The target is a PTS EIIB type-3 domain-containing protein from Bacillota.

Target sequence: MLKIILVCNNGMSTAMMAKKMNEKSDGYCYVEAYGDGDFMNYLEGCDLILVGPQIRHEIPRIKKFVDASVPVVSMNPSHYGLMNAKGVIDDVKKIMKERK

Starting minibinder: SDEAKLRILERILTEHRGRRKEIFAEFLDLDPAELDRIVDEQARDVRRDFRRVLASGRDAGLTTEQDVTDFIFDLVAQAQDRQMARYSQ

Co-folded model of the target and the binder:
Amino acid sequence: MLKIILVCNNGMSTAMMAKKMNEKSDGYCYVEAYGDGDFMNYLEGCDLILVGPQIRHEIPRIKKFVDASVPVVSMNPSHYGLMNAKGVIDDVKKIMKERK
Amino acid sequence: SDEAKLRILERILTEHRGRRKEIFAEFLDLDPAELDRIVDEQARDVRRDFRRVLASGRDAGLTTEQDVTDFIFDLVAQAQDRQMARYSQ
């Protein structure tokens, strides 16, 4: 089961996305959402960091908190804006498959 | 062009209205008439904000249809968060 940390600028939409991803994960992933000031305290065992599209410019800084082997990617804005948790999970599966 | 970008905006707002209402319904405990009003307020906010971007020239970096689409969905999400904060207490 992949541990995914979702980093955001403290929006209710991000908390809902994490909840919906957990509901639709079917055992593939476990998602926790944290603000830009808190996420660094929860990175133990993190397999991938998803970044809210509104703060994609923070990705270089966020990468400094994890090993280079941990992908740090922004969410597709249409998936985020339409709460398409299945689409986000599918994108994650593609990213992790390409890394093997 | 501004006209092409505004056409993309209206397509996104129209095609996804139903989904945007479903999102508010899952988060807010409000009746259907109130949800219709909130989703239409969201659309007006997105239109206003995008027109301000066009008028200020801040859209210069949006060179592809996908760039414009991504930017509009960012505005949709921003407006969604404001409405949820307003009506959730």

All structures and binding effects described here are computed predictions rather than measurements.

## Candidate 1

Binder D74 forms a salt bridge with target R56, and binder A85 grazes target M12. What do the replacements D74N and A85L do?

Predicted binding is about the same, so the starting design remains the current lead. N74 gives up the bridge and only brushes the target, while L85 still grazes M12. The bridge may be dispensable.

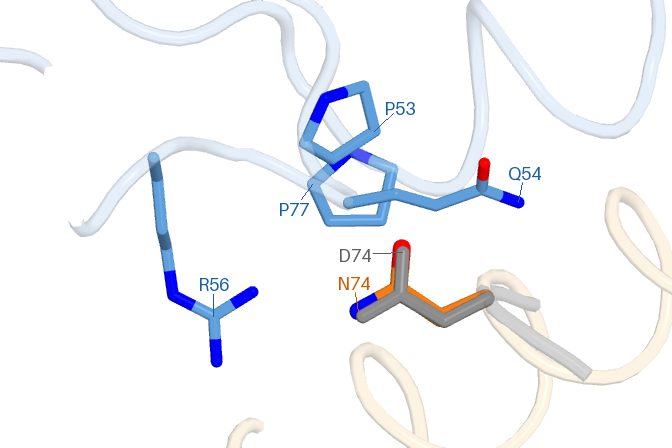
D74N near target P53, Q54, R56 and P77, with the old side chain gray, the new one orange and target residues blue. Throughout, dashed lines are the polar contacts of just the one model drawn; the text follows the consensus of the predictions, so the two can differ.

## Candidate 2

Binder F73 rests on target P77, S78 and L82, and binder M84 on target M12 and M16. How do F73I and M84L fare?

They bring a large predicted loss. I73 trades P77 for target G81, and L84 leaves M16. Binder D70 gains a hydrogen bond to S78, but the salt bridge to target R56 disappears. Isoleucine may cover this patch less well than a flat ring, though either replacement could be responsible.

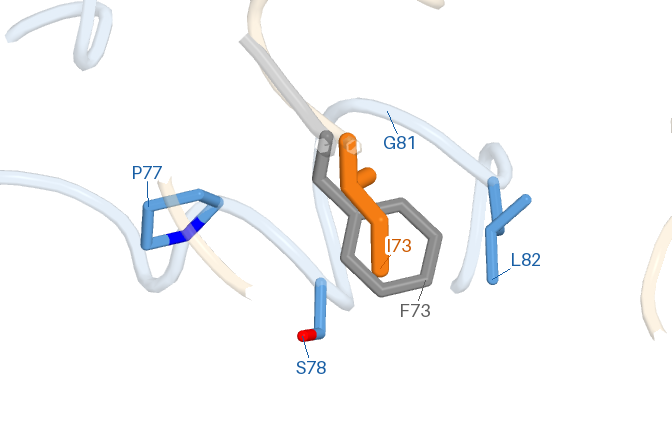
F73I beside target P77, S78, G81 and L82.

## Candidate 3

What if D74I alone removes the binder's salt bridge to target R56?

The result is a predicted gain, and D74I enters the current lead. I74 settles against target P53 and Q54. Nonpolar contact here is probably worth more than the charge pair, for which water competes.

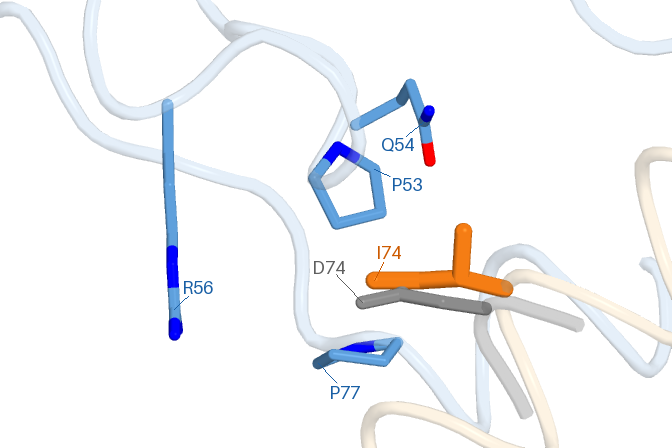
D74I beside target P53, Q54, R56 and P77.

## Candidate 4

Binder V76 lightly touches target G81, as binder Q78 does target Q54. What follows from V76N and Q78Y?

A large predicted loss follows. The binder cannot be placed reliably on the target, so contacts offer no explanation.

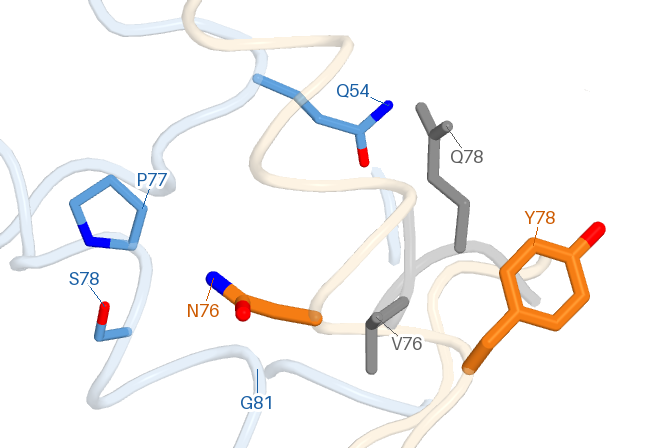
V76N and Q78Y with target Q54, P77, S78 and G81.

## Candidate 5

Binder M84 lies against target M12 and M16. What does M84L do by itself?

Predicted binding hardly moves, and the current lead keeps M84. Leucine reaches both methionines, so either nonpolar side chain seems to serve. This points to F73I as the likelier problem in candidate 2.

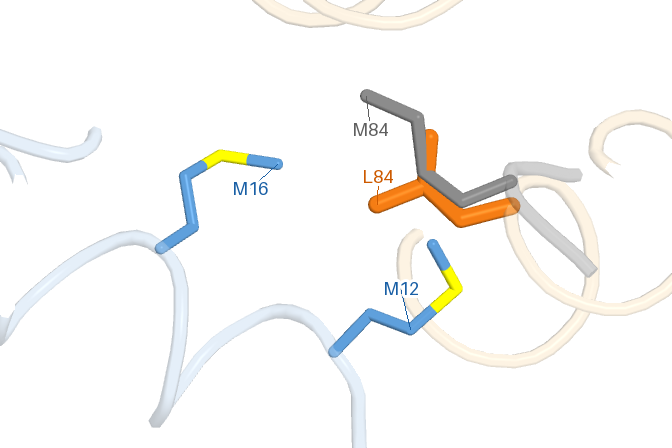
M84L beside target M12 and M16.

## Candidate 6

Binder E26 makes a salt bridge with target K20, and binder D70 leans on target P77. What is the effect of E26Y and D70Y?

The predicted loss is large, with no dependable bound structure. Losing the charge pair or adding two bulky rings could be the cause, but the effects cannot be separated.

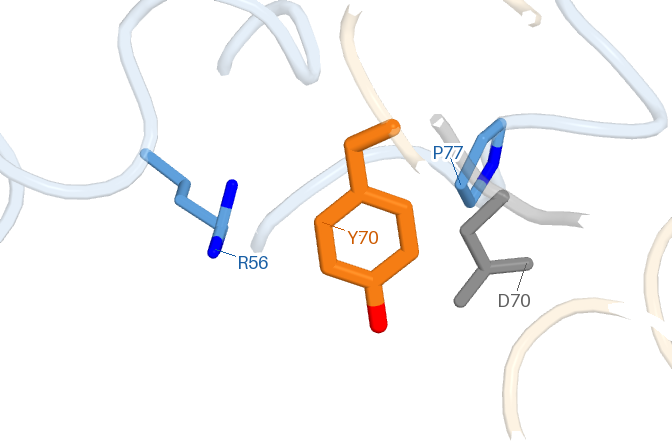
D70Y near target R56 and P77.

## Candidate 7

Binder F73 covers target P77, S78 and L82, while binder M84 meets target M12 and M16. How does F73Y with M84L compare?

This pair gives a predicted loss. Y73 keeps the same neighbors, and L84 retains only M12. Since M84L alone is neutral, tyrosine's hydroxyl is the likely burden, perhaps because it is costly to bury.

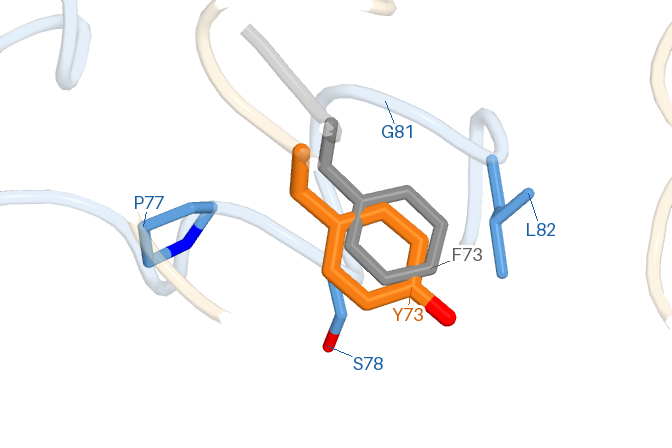
F73Y beside target P77, S78, G81 and L82.

## Candidate 8

Binder I74 sits against target P53 and Q54, and binder Q78 skims Q54. What happens with I74F and Q78M?

The candidate shows a predicted loss. Both new side chains keep the old partners, so the contacts leave it unexplained.

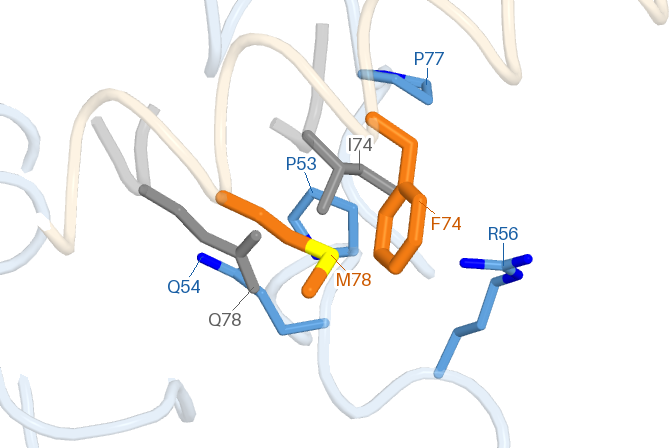
I74F and Q78M with target P53, Q54, R56 and P77.

## Candidate 9

Binder Q80 hydrogen-bonds to target S13, and binder M84 contacts target M12 and M16. What comes of Q80R with M84L?

A predicted gain carries both into the current lead. R80 keeps the S13 bond and adds hydrogen bonds to the backbone of target Y80 and G81, while L84 rests on M12 alone. As M84L is neutral by itself, the benefit probably comes from arginine's longer reach and multiple donors.

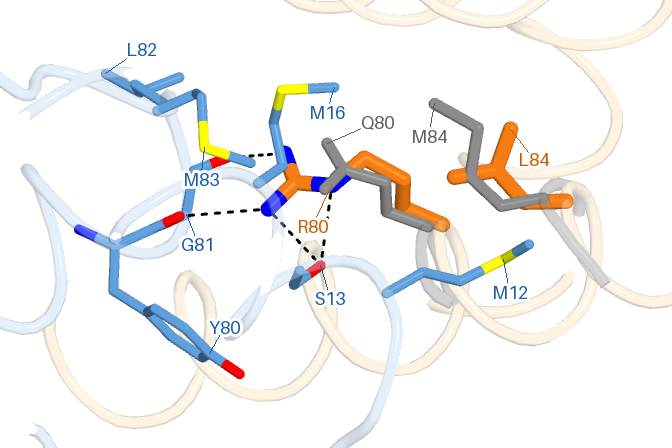
Q80R and M84L with target M12, S13, M16, Y80 and G81.

## Candidate 10

Binder E26 pairs with the charge of target K20, and binder D70 touches target P77. Where do E26Q and D70I lead?

They lead to a large predicted loss. Q26 makes a hydrogen bond to K20 in place of the salt bridge, and I70 stays on P77. Weaker charge attraction is a plausible cause, though D70I may contribute.

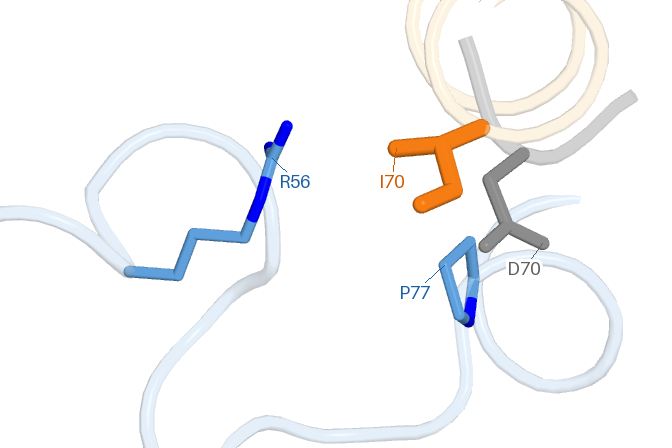
D70I near target R56 and P77.

## Candidate 11

Binder R19 hydrogen-bonds to the backbone of target L82 and M83, and binder R80 to target S13, Y80 and G81. What do R19M and R80P do?

Together they produce a large predicted loss. M19 touches L82 without hydrogen bonds, and P80 has no lasting contact, although binder D81 picks up target M12. The missing bonds probably matter, and proline may also distort the binder's third helix.

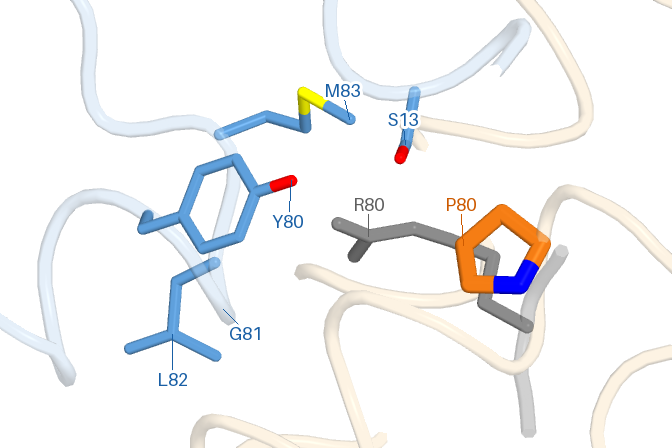
R80P with target S13, Y80, G81, L82 and M83.

## Candidate 12

Binder R19 bonds to the target backbone at L82 and M83, and binder F73 now spans target P77, S78, G81 and L82. What about R19M with F73T?

A large predicted loss results. M19 again lacks the backbone bonds, and T73 exchanges the ring's broad contact for a hydrogen bond to the P77 backbone. That bond apparently cannot repay what the two positions give up.

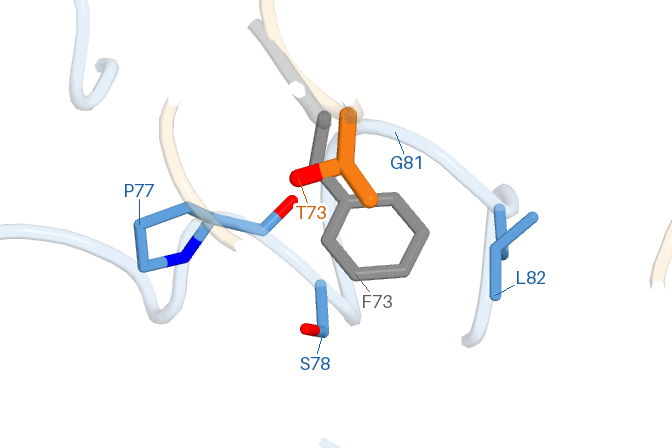
F73T beside target P77, S78, G81 and L82.

## Candidate 13

Binder D70 and F73 share target P77, with the ring also covering target S78, G81 and L82. How do D70V and F73Y perform?

The outcome is a predicted loss. Both positions keep their partners, while binder F27 and D81 add contacts with target K20 and M12, respectively. Contacts do not explain the result, though it fits the earlier suspicion about tyrosine's hydroxyl.

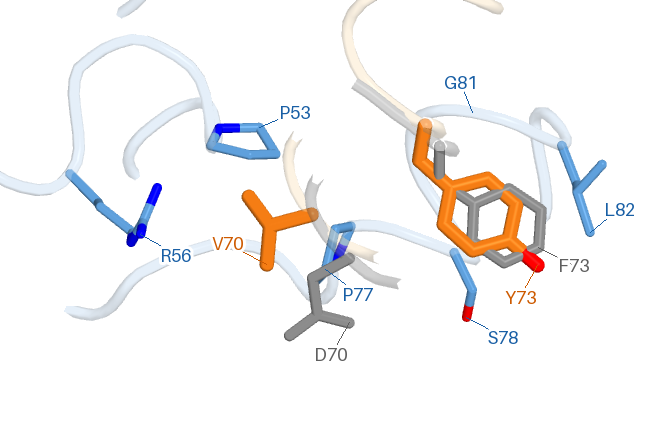
F73Y and D70V with target P77, S78, G81 and L82.

## Candidate 14

Binder F27 lies on target M16, and binder A85 only just reaches target M12. What changes with F27Q and A85R?

The pair yields a predicted gain and joins the current lead. Q27 still lies on M16 and R85 only grazes M12, so contacts give no clear reason. Polar side chains may suit these sites, but neither replacement can be credited alone.

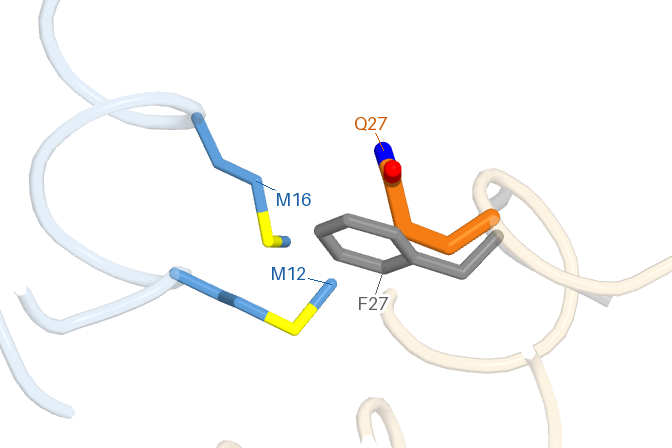
F27Q near target M12 and M16.

## Candidate 15

Binder D81 nestles against target G11, M12 and S13, hydrogen-bonding to both the backbone and side chain of S13. What does D81Y do?

It causes a predicted loss. Y81 touches target S13, M16 and Y80 but makes neither bond. Binder R80 also loses its S13 bond, and binder L84 its M12 contact. A small carboxylate seems to fit here, where a bulky ring disturbs its neighbors.

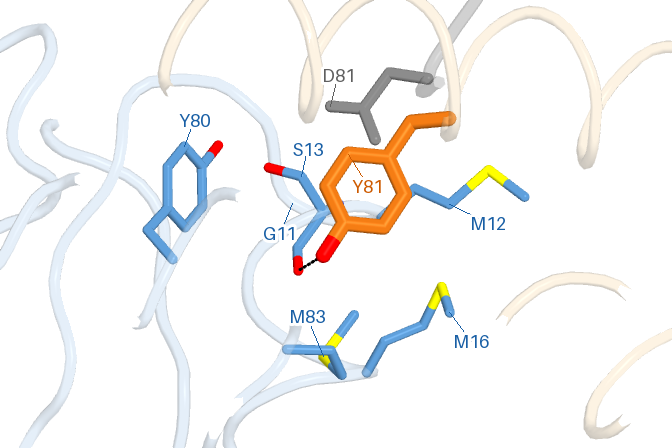
D81Y with target G11, M12, S13, M16 and Y80.

## Candidate 16

Binder R80 bonds to target S13 and the backbone of target Y80 and G81. What if R80Q restores the starting residue?

Reverting brings a predicted loss. Q80 holds only S13, and binder F73 loses contact with G81. This single replacement supports the idea that arginine's backbone bonds matter.

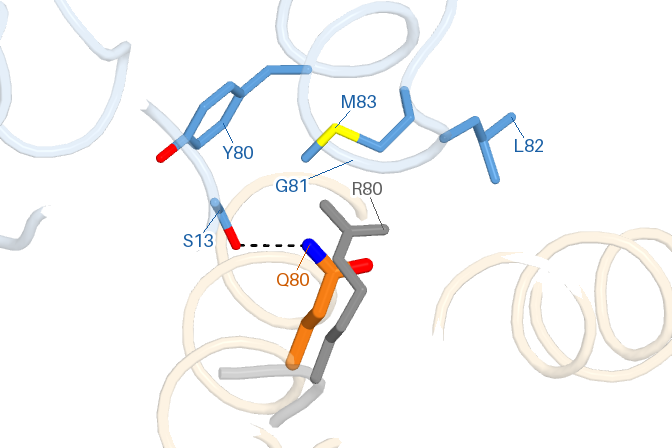
R80Q with target S13, Y80, G81, L82 and M83.

## Candidate 17

Binder P32, in the second helix, has no persistent target contact, and binder V76 brushes target G81. How do P32E and V76I fare?

The prediction is essentially unchanged, and neither is kept. E32 finds no steady partner and I76 still only brushes G81, which probably explains the even result.

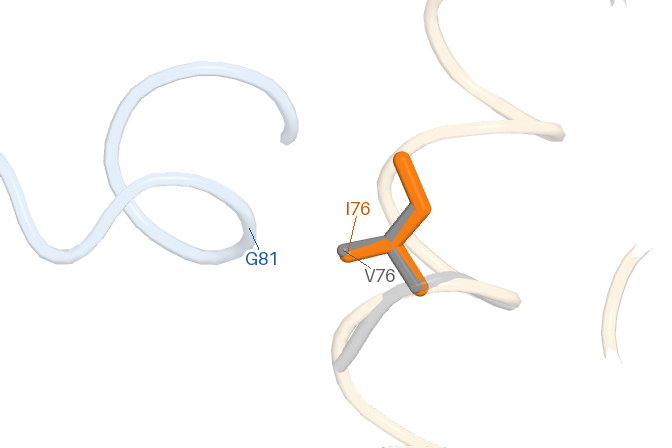
V76I near target G81.

## Candidate 18

Binder L30, in a loop, and D45, in the second helix, make no sustained contact with the target. What follows from L30A and D45E?

Predicted binding stays level, and the current lead stands. Neither new side chain engages the target, so these sites likely matter little to the interface.

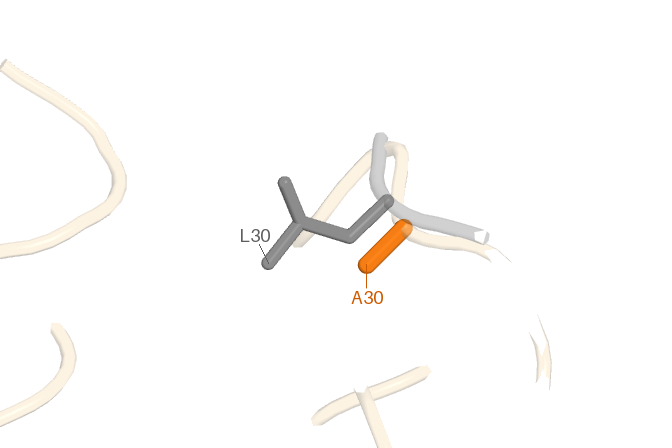
L30A, with no target residue close enough to draw.

## What the target wants

The best design is candidate 14, which carries F27Q, D74I, Q80R, M84L and A85R. It shows a large predicted gain over the start and a confidently modelled interface.

Final sequence: SDEAKLRILERILTEHRGRRKEIFAEQLDLDPAELDRIVDEQARDVRRDFRRVLASGRDAGLTTEQDVTDFIFILVAQARDRQLRRYSQ

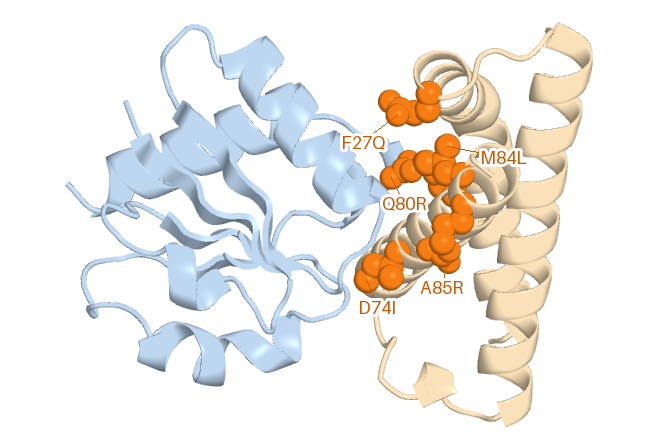
The final complex, with the target pale blue, the binder pale orange and side chains that differ from the start as orange spheres.

On the binder's third helix, the predictions favor phenylalanine at 73 over target P77, S78, G81 and L82, and isoleucine at 74 against target P53. They favor arginine at 80 to reach the backbone of target Y80 and G81, and aspartate at 81 to bond with target S13. Methionine or leucine serves at 84, beside target M12 and M16.

On the first helix, they favor keeping R19 for the backbone of target L82 and M83, and E26 for target K20, although this evidence comes from paired replacements. Binder Q27 and R85 are supported only as a pair. Binder H16, I23 and A77 also line the interface but are untested.

The predictions argue against tyrosine at binder position 81 and against giving up arginine at 80. Every candidate replacing binder D70, F73 or Q78 also shows a predicted loss, always alongside a second replacement, so keeping those residues is the cautious choice.